# Editing a minibinder against a Geovibrio citrate lyase holo-[acyl-carrier protein] synthase

The starting design was a 74-residue minibinder that lay against its target mainly through its first and third helices. The target was citrate lyase holo-[acyl-carrier protein] synthase from Geovibrio, possibly a single domain of it.

Target sequence: MTRSEELRNKLLEARDARWSLITGLESGEGSLIVISSNMPGEDKAKADGLVSWAATELKKLISAETLQTAQDAAGRAVFMKTLLNPADAKKAGVCLEELHPFCRLLDIDVYSGTTAFGRKEAGLGRRKCLLCGASAADCIRTEKHTHAEAVSAAEKLLSGFHNKNF

Starting binder: PDTEKMSPEQREAYVLDLLMKVGAHAMLAEWMLADPASAGSIVGTEQMIKLVKNIISMLKEAEKVLKQLKEDLQ

Predicted complex (target, then binder):
């Protein structure tokens, strides 16, 4: 098995384990929030500090509590509970994702039960491209940027977080 | 943080950070007020009160630091 295949398998295992956590952490009223990174490249853990910082910032923005932290091949993920409905929880997540340029590296996902609640369901605009400000979906569809360009742009953004001295 | 010990550049960056956070809090409150489900709920109203209280606190802090910057110019 190649190193690339081994990493892919570990990422699939992480995805499955995180889904099991989502289903197991489901509760009644309110919403489950999962803060993770979309950091490209082989070393996902580079963004762990950003993920932890984001969890702290989200607690300043809304009433929420940390249920669990996961660490796996996809890096760090923080699982949080709020009494806010999923639309409002998603709006809060988007406000945080837009706070600093480096917050583009965050994925703040919201679940009501086992149902994901995205930007469209919250009545919000599409996610912007990491490199150019166009829609991320449009850049992927047209293959406008290479993987190496995405990794370089993401590393530059992450350096901005580390330089802020949080 | 001890804003009395900050350089002028540090104070400017700090005020900018406070105002960016005020903007994020205001945006969230605006989006929540536009949604009847949030505006009509106790949980949503409590969250909006928290956002407003945080905005007030951050604006008071920003005003304090801007006064320190003004003093340095005199």
């Amino acid at each position: 098995m190649t190193r690339s295949e081994e990493l892919r398998n570990k990422l699939l295992e992480a995805r499955d384990a995180r889904w099991s956590l989502i289903t197991g952490l489901e509760s009644g009223e309110g919403s489950l929030i999962v803060i993770s990174s979309n950091m490209p490249g082989e070393d996902k853990a580079k963004a762990d500090g950003l993920v932890s910082w984001a969890a702290t910032e989200l607690k300043k923005l809304i009433s929420a509590e940390t249920l669990q932290t996961a660490q796996d091949a996809a890096g760090r993920a923080v699982f949080m509970k709020t009494l806010l409905n999923p639309a409002d929880a998603k709006k809060a997540g988007v406000c945080l994702e837009e706070l600093h340029p480096f917050c583009r590296l965050l994925d703040i996902d919201v679940y009501s039960g086992t149902t994901a609640f995205g930007r469209k369901e919250a009545g919000l605009g599409r996610r912007k491209c990491l490199l150019c400000g166009a829609s991320a979906a449009d850049c992927i569809r047209t293959e406008k940027h290479t993987h190496a360009e995405a990794v370089s742009a993401a590393e530059k953004l992450l350096s901005g977080f580390h330089n802020k001295n949080f | 943080p001890d804003t009395e010990k900050m350089s002028p550049e540090q104070r400017e960056a700090y005020v900018l950070d406070l105002l960016m956070k005020v903007g994020a809090h205001a945006m969230l409150a605006e989006w929540m007020l536009a949604d009847p489900a949030s505006a009509g709920s106790i949980v949503g109203t409590e969250q909006m009160i928290k956002l407003v209280k945080n905005i007030i606190s951050m604006l008071k802090e920003a005003e304090k630091v801007l006064k320190q910057l003004k003093e340095d110019l005199q």

Binder helix 1 ran across a largely helical surface that included target Leu61, Lys91, Cys95 and Leu99. Helix 2 reached target Asp88, while helix 3 met target Lys60 through Ser63 and the loop residues Leu83 and Leu84. All structures and outcomes here were computed, and none was measured experimentally. Each variant was compared with its parent, the best design up to that point.

1. K21L replaced a helix 1 lysine that formed a salt bridge with target Glu57, touched Leu99 and lay near the like-charged Lys60. The complex was predicted to form about as readily, and the parent was kept. Leucine only grazed those residues, but binder Asp17 gained a salt bridge to target Lys164, and binder His25 a hydrogen bond to the target Lys60 backbone. These gains and reduced repulsion may have offset the loss.

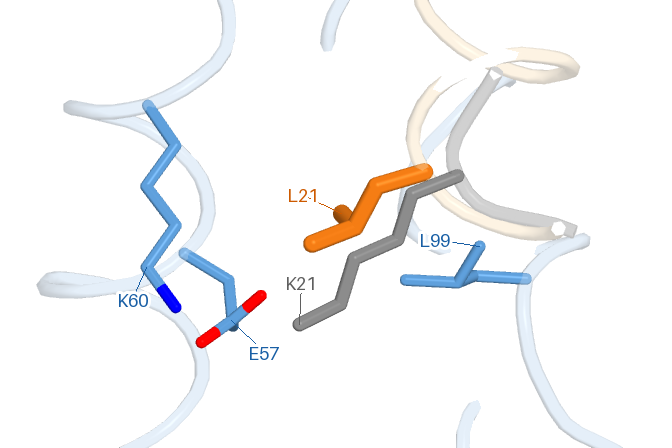
K21L with target Glu57, Lys60 and Leu99, showing the old side chain in gray, the new in orange and target residues in blue. Only one of the repeated predictions is pictured each time, with dashes for its possible hydrogen bonds; a bond that most other predictions lack is treated as absent in the text.

2. M20I altered a helix 1 methionine that rested on target Leu99 and His100. The change seemed to do little in the prediction and was set aside. Isoleucine kept only the Leu99 contact, suggesting that packing against His100 was dispensable.

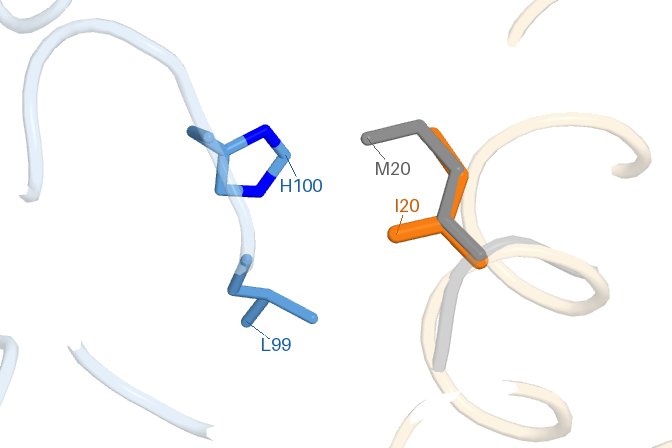
M20I with target Leu99 and His100.

3. L28K changed a helix 1 leucine nestled among target Leu61, Lys91 and Ala92. Predicted binding was far looser, and the parent stayed. The variant could not be placed reliably, probably because a charge was costly to bury in this largely nonpolar site.

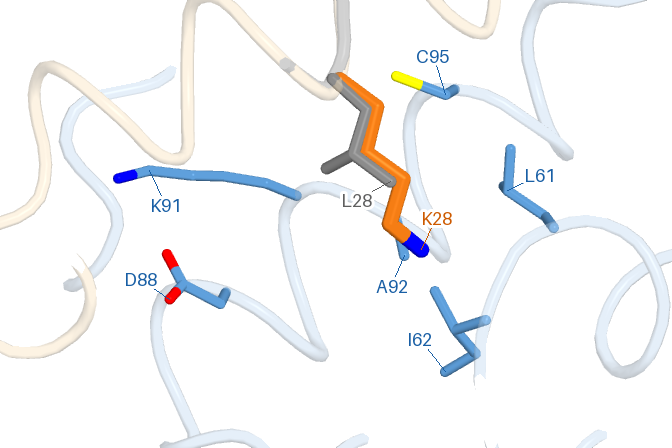
L28K overlaid on the parent's pose, with target Leu61, Lys91, Ala92 and their neighbors.

4. D17E lengthened a helix 1 aspartate that only brushed target His100. The edit was predicted to enhance affinity, and this variant became the parent. Glu17 hydrogen-bonded to target His100 and lay against Phe166, so the extra methylene apparently supplied the reach that aspartate lacked.

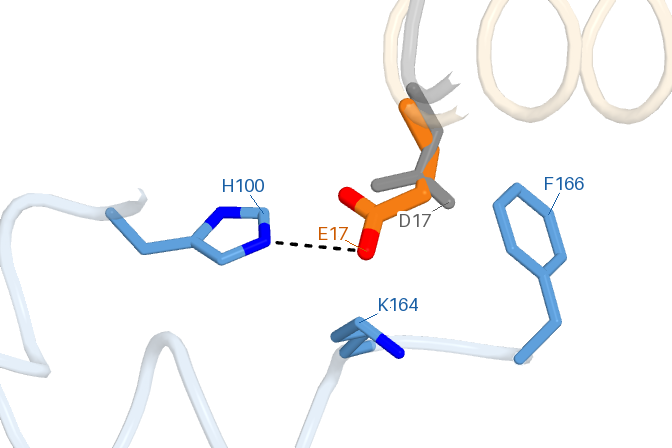
D17E with target His100, Lys164 and Phe166.

5. S38D replaced the helix 2 serine that hydrogen-bonded to target Asp88. Carrying it, the binder was expected to attach less firmly, and the edit was dropped. Asp38 bonded to target Asn85 instead, and binder Glu17 gained a salt bridge to target Lys164. The lost serine bond and repulsion from nearby Asp88 probably outweighed both.

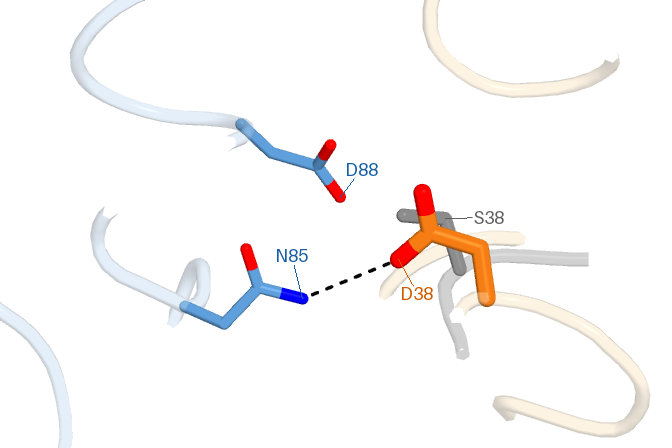
S38D with target Asn85 and Asp88.

6. K50Q exchanged a helix 3 lysine that leaned on target Ile62. The complex was predicted to form less readily, so lysine stayed. Glutamine made no lasting target contact, perhaps because it lacked the long hydrocarbon stem that lysine laid against Ile62.

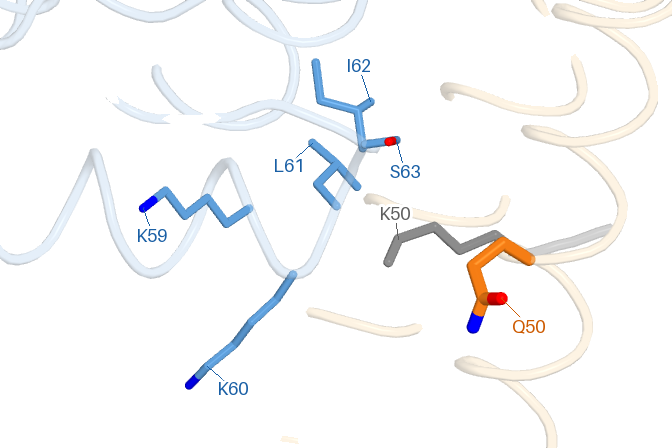
K50Q with target Lys59 through Ser63.

7. M27Q altered a helix 1 methionine in contact with target Cys95. The change seemed to help predicted binding and joined D17E in the parent. Gln27 still touched Cys95, while binder Glu17 gained a salt bridge to target Lys164. That distant bridge may have contributed, but the local contacts did not explain the gain.

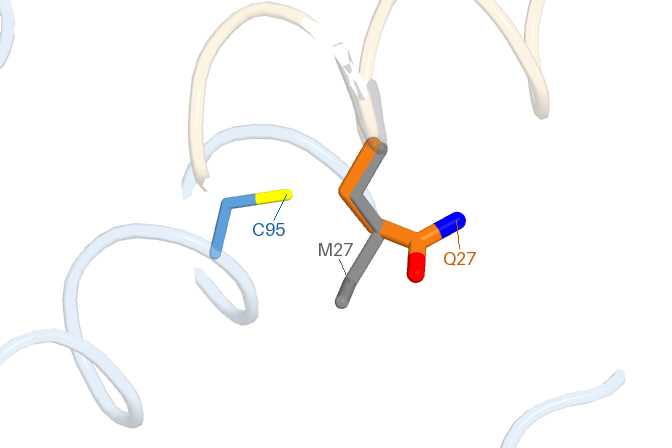
M27Q with target Cys95.

8. L16D replaced a helix 1 leucine that had no persistent contact with the target. Predicted binding was tighter, and the edit was carried forward with D17E and M27Q. Asp16 did not engage the target either, and binder Tyr14 lost a contact with target Phe166. The contacts left this improvement unexplained.

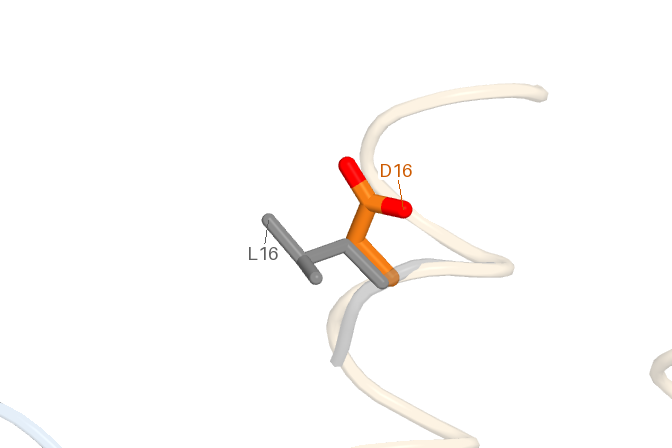
L16D, with no target residue near enough to be drawn.

9. L28R put arginine in place of the leucine lying against target Leu61, Lys91 and Ala92. The edit greatly reduced predicted affinity and was discarded. No dependable binding arrangement emerged. As with lysine, a long, charged side chain seemed unsuited to this hydrophobic patch.

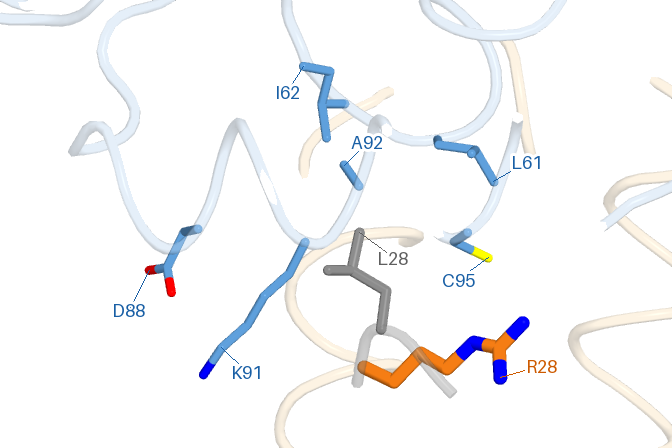
L28R with target Leu61, Lys91, Ala92 and their neighbors.

10. M20R introduced arginine where methionine touched target Leu99 and His100. The binder was expected to attach about as firmly, and the parent was retained. Arg20 rested on His100 and hydrogen-bonded to the Leu99 backbone, apparently a fair trade of nonpolar packing for a polar bond.

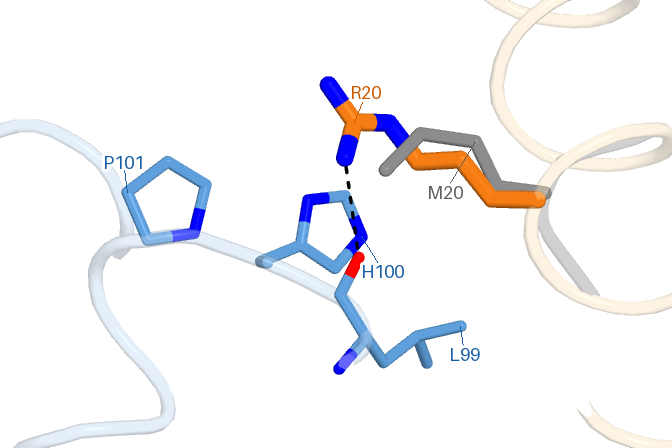
M20R with target Leu99, His100 and Pro101.

11. S38Y substituted tyrosine for the serine bonded to target Asp88. The complex was predicted to form less readily, and serine was kept. Tyrosine found no stable partner, while binder Asp35, in a loop, traded its salt bridge with target Lys91 for a hydrogen bond to Asn85. Both edits at position 38 had removed the bond to Asp88, suggesting that serine's small, well-placed hydroxyl mattered.

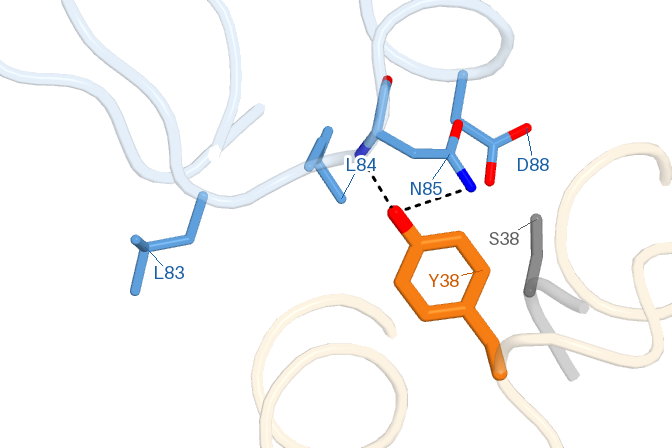
S38Y with target Leu83, Leu84, Asn85 and Asp88.

12. M20W exchanged the methionine on target Leu99 and His100 for tryptophan. The change seemed to hurt predicted binding severely and was not kept. Trp20 touched only Leu99. Isoleucine had lost the His100 contact without penalty, so the likelier cause was difficulty accommodating the large, rigid ring.

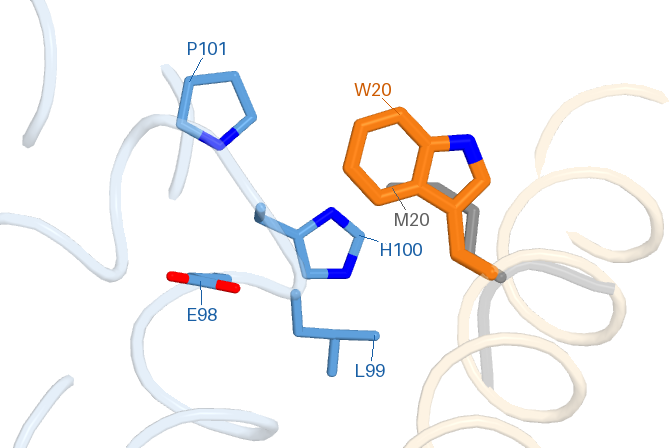
M20W with target Glu98 through Pro101.

13. A24E changed a helix 1 alanine that lightly touched target Leu61, Cys95 and Leu99. Modelled binding was much looser, and alanine stayed. Glutamate packed against all three, but doing so probably drew its carboxylate out of water with no compensating charge.

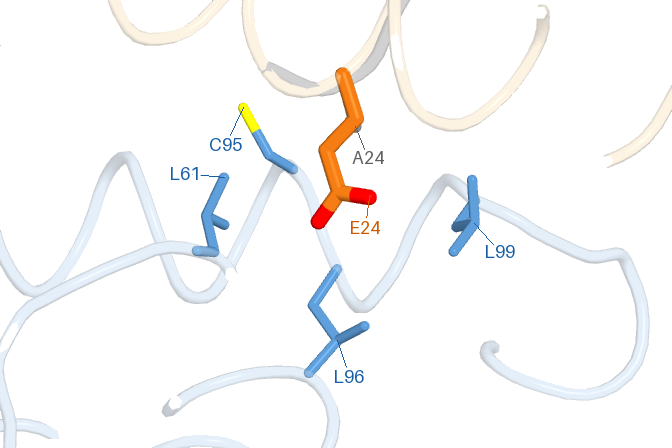
A24E with target Leu61, Cys95, Leu96 and Leu99.

14. M32Y replaced a helix 1 methionine lying against target Asp88. The edit sharply reduced predicted affinity and was dropped. Yet Tyr32 touched target Asp88 and Lys91 and hydrogen-bonded to the Asp88 backbone, while binder Tyr14 and Leu28 gained contacts with target Phe166 and Cys95, respectively. These additions did not explain the loss, although the ring may have strained the fit.

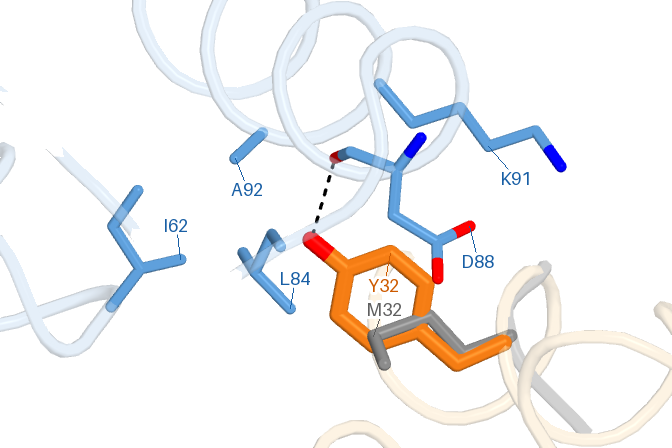
M32Y with target Ile62, Leu84, Asp88, Lys91 and Ala92.

15. Q47F altered a helix 3 glutamine that hydrogen-bonded to the backbone of target Leu61 and Ser63 and touched Ile62 and Leu84. The binder was expected to attach far less firmly, and the parent stood. Phe47 met target Ile62, Ser63, Leu83 and Leu84, but binder Val43 lost its contact with Leu84, and binder Lys50 its contact with Ile62. Ring packing apparently could not replace the backbone bonds.

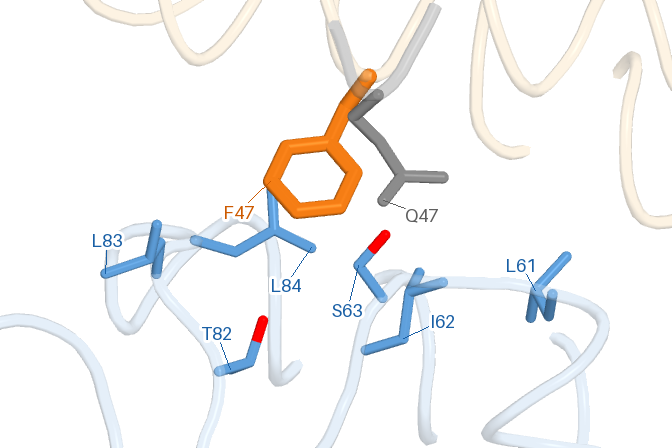
Q47F with target Leu61 through Ser63 and Thr82 through Leu84.

16. L51F changed a helix 3 leucine that rested on target Leu61. The complex was predicted to form much less readily, so leucine was kept. The variant's position on the target was uncertain. Both side chains are hydrophobic, which pointed to size or shape as the problem.

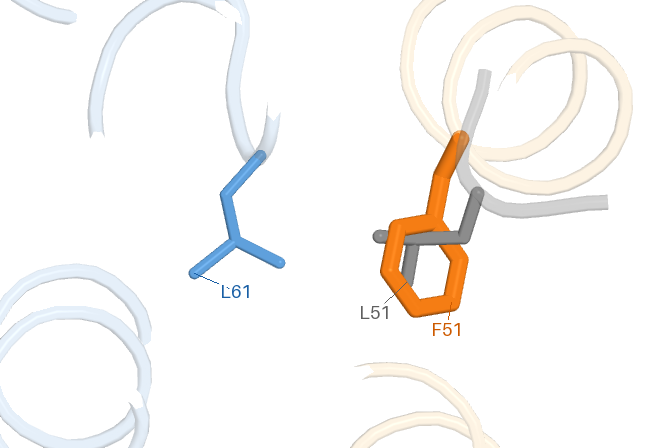
L51F overlaid on the parent's pose, with target Leu61.

17. V43F replaced the helix 3 valine set against target Leu83 and Leu84. The change seemed to hurt greatly in the prediction and was discarded. No reliable model of the complex resulted, possibly because the ring needed more room than the target loop allowed.

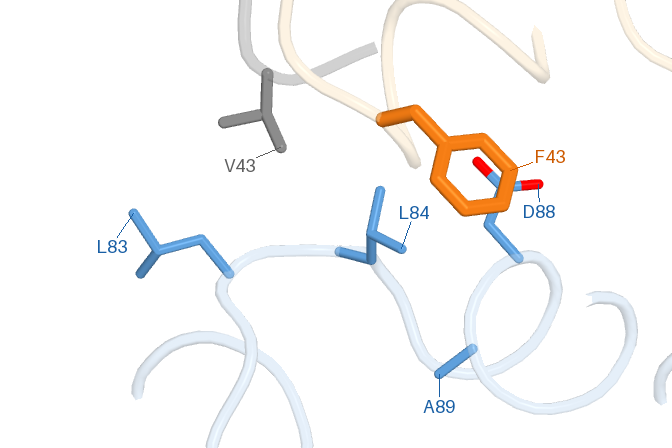
V43F overlaid on the parent's pose, with target Leu83, Leu84, Asp88 and Ala89.

18. Q47N shortened the glutamine that bonded to the backbone of target Leu61 and Ser63. Predicted binding was far looser, and glutamine stayed. The variant had no well-defined placement. Asparagine retained the amide but, being one methylene shorter, probably could not reach the same backbone groups.

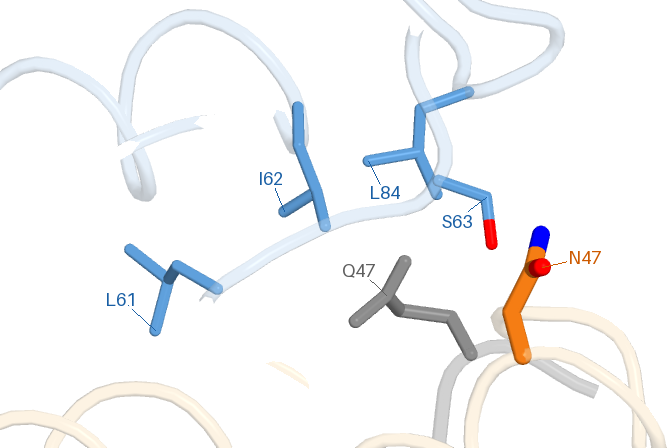
Q47N overlaid on the parent's pose, with target Leu61, Ile62, Ser63 and Leu84.

19. L28D placed aspartate where leucine met target Leu61, Lys91 and Ala92. The edit strongly reduced predicted affinity and was not adopted. The binder could not be positioned with confidence. Charges of both signs had now fared poorly here, suggesting a need for nonpolar packing.

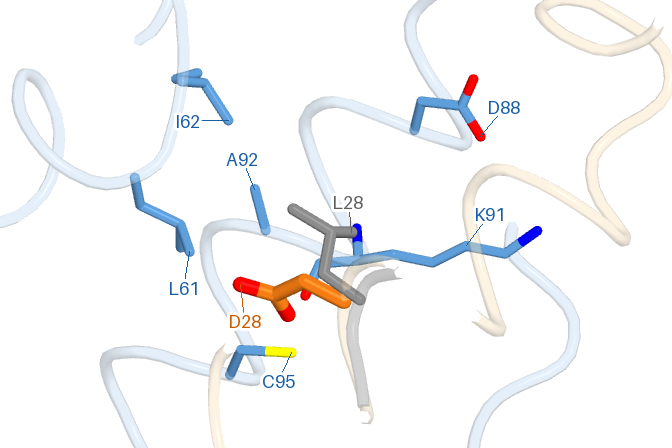
L28D overlaid on the parent's pose, with target Leu61, Lys91, Ala92 and their neighbors.

The best design was L16D+D17E+M27Q. It was predicted to bind far better than the starting design, and its interface was modelled with confidence.

Final binder: PDTEKMSPEQREAYVDELLMKVGAHAQLAEWMLADPASAGSIVGTEQMIKLVKNIISMLKEAEKVLKQLKEDLQ

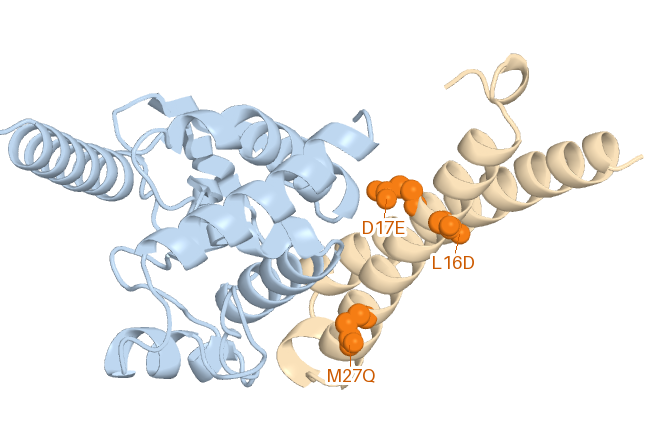
The final complex, with the target in pale blue, the binder in pale orange and the side chains of L16D+D17E+M27Q as orange spheres.

The predictions favor a binder with closely fitted aliphatic side chains: Leu28 and Leu51 on target Leu61, a small Ala24 beside it, and Val43 on target Leu83 and Leu84. They also favor polar groups with suitable reach, namely binder Gln47 to the backbone of target Leu61 and Ser63, binder Ser38 to target Asp88, and binder Glu17 to target His100 and Lys164. Among the residues compared elsewhere on the binder, they prefer the long, flexible Met32 and Lys50 and, for unclear reasons, Asp16 and Gln27. Position 20 tolerates isoleucine or arginine, and position 21 leucine. The predictions argue against burying charge at binder position 24 or 28, shortening Gln47, placing an acid beside target Asp88, or introducing the aromatic rings tried at binder positions 20, 32, 38, 43, 47 and 51.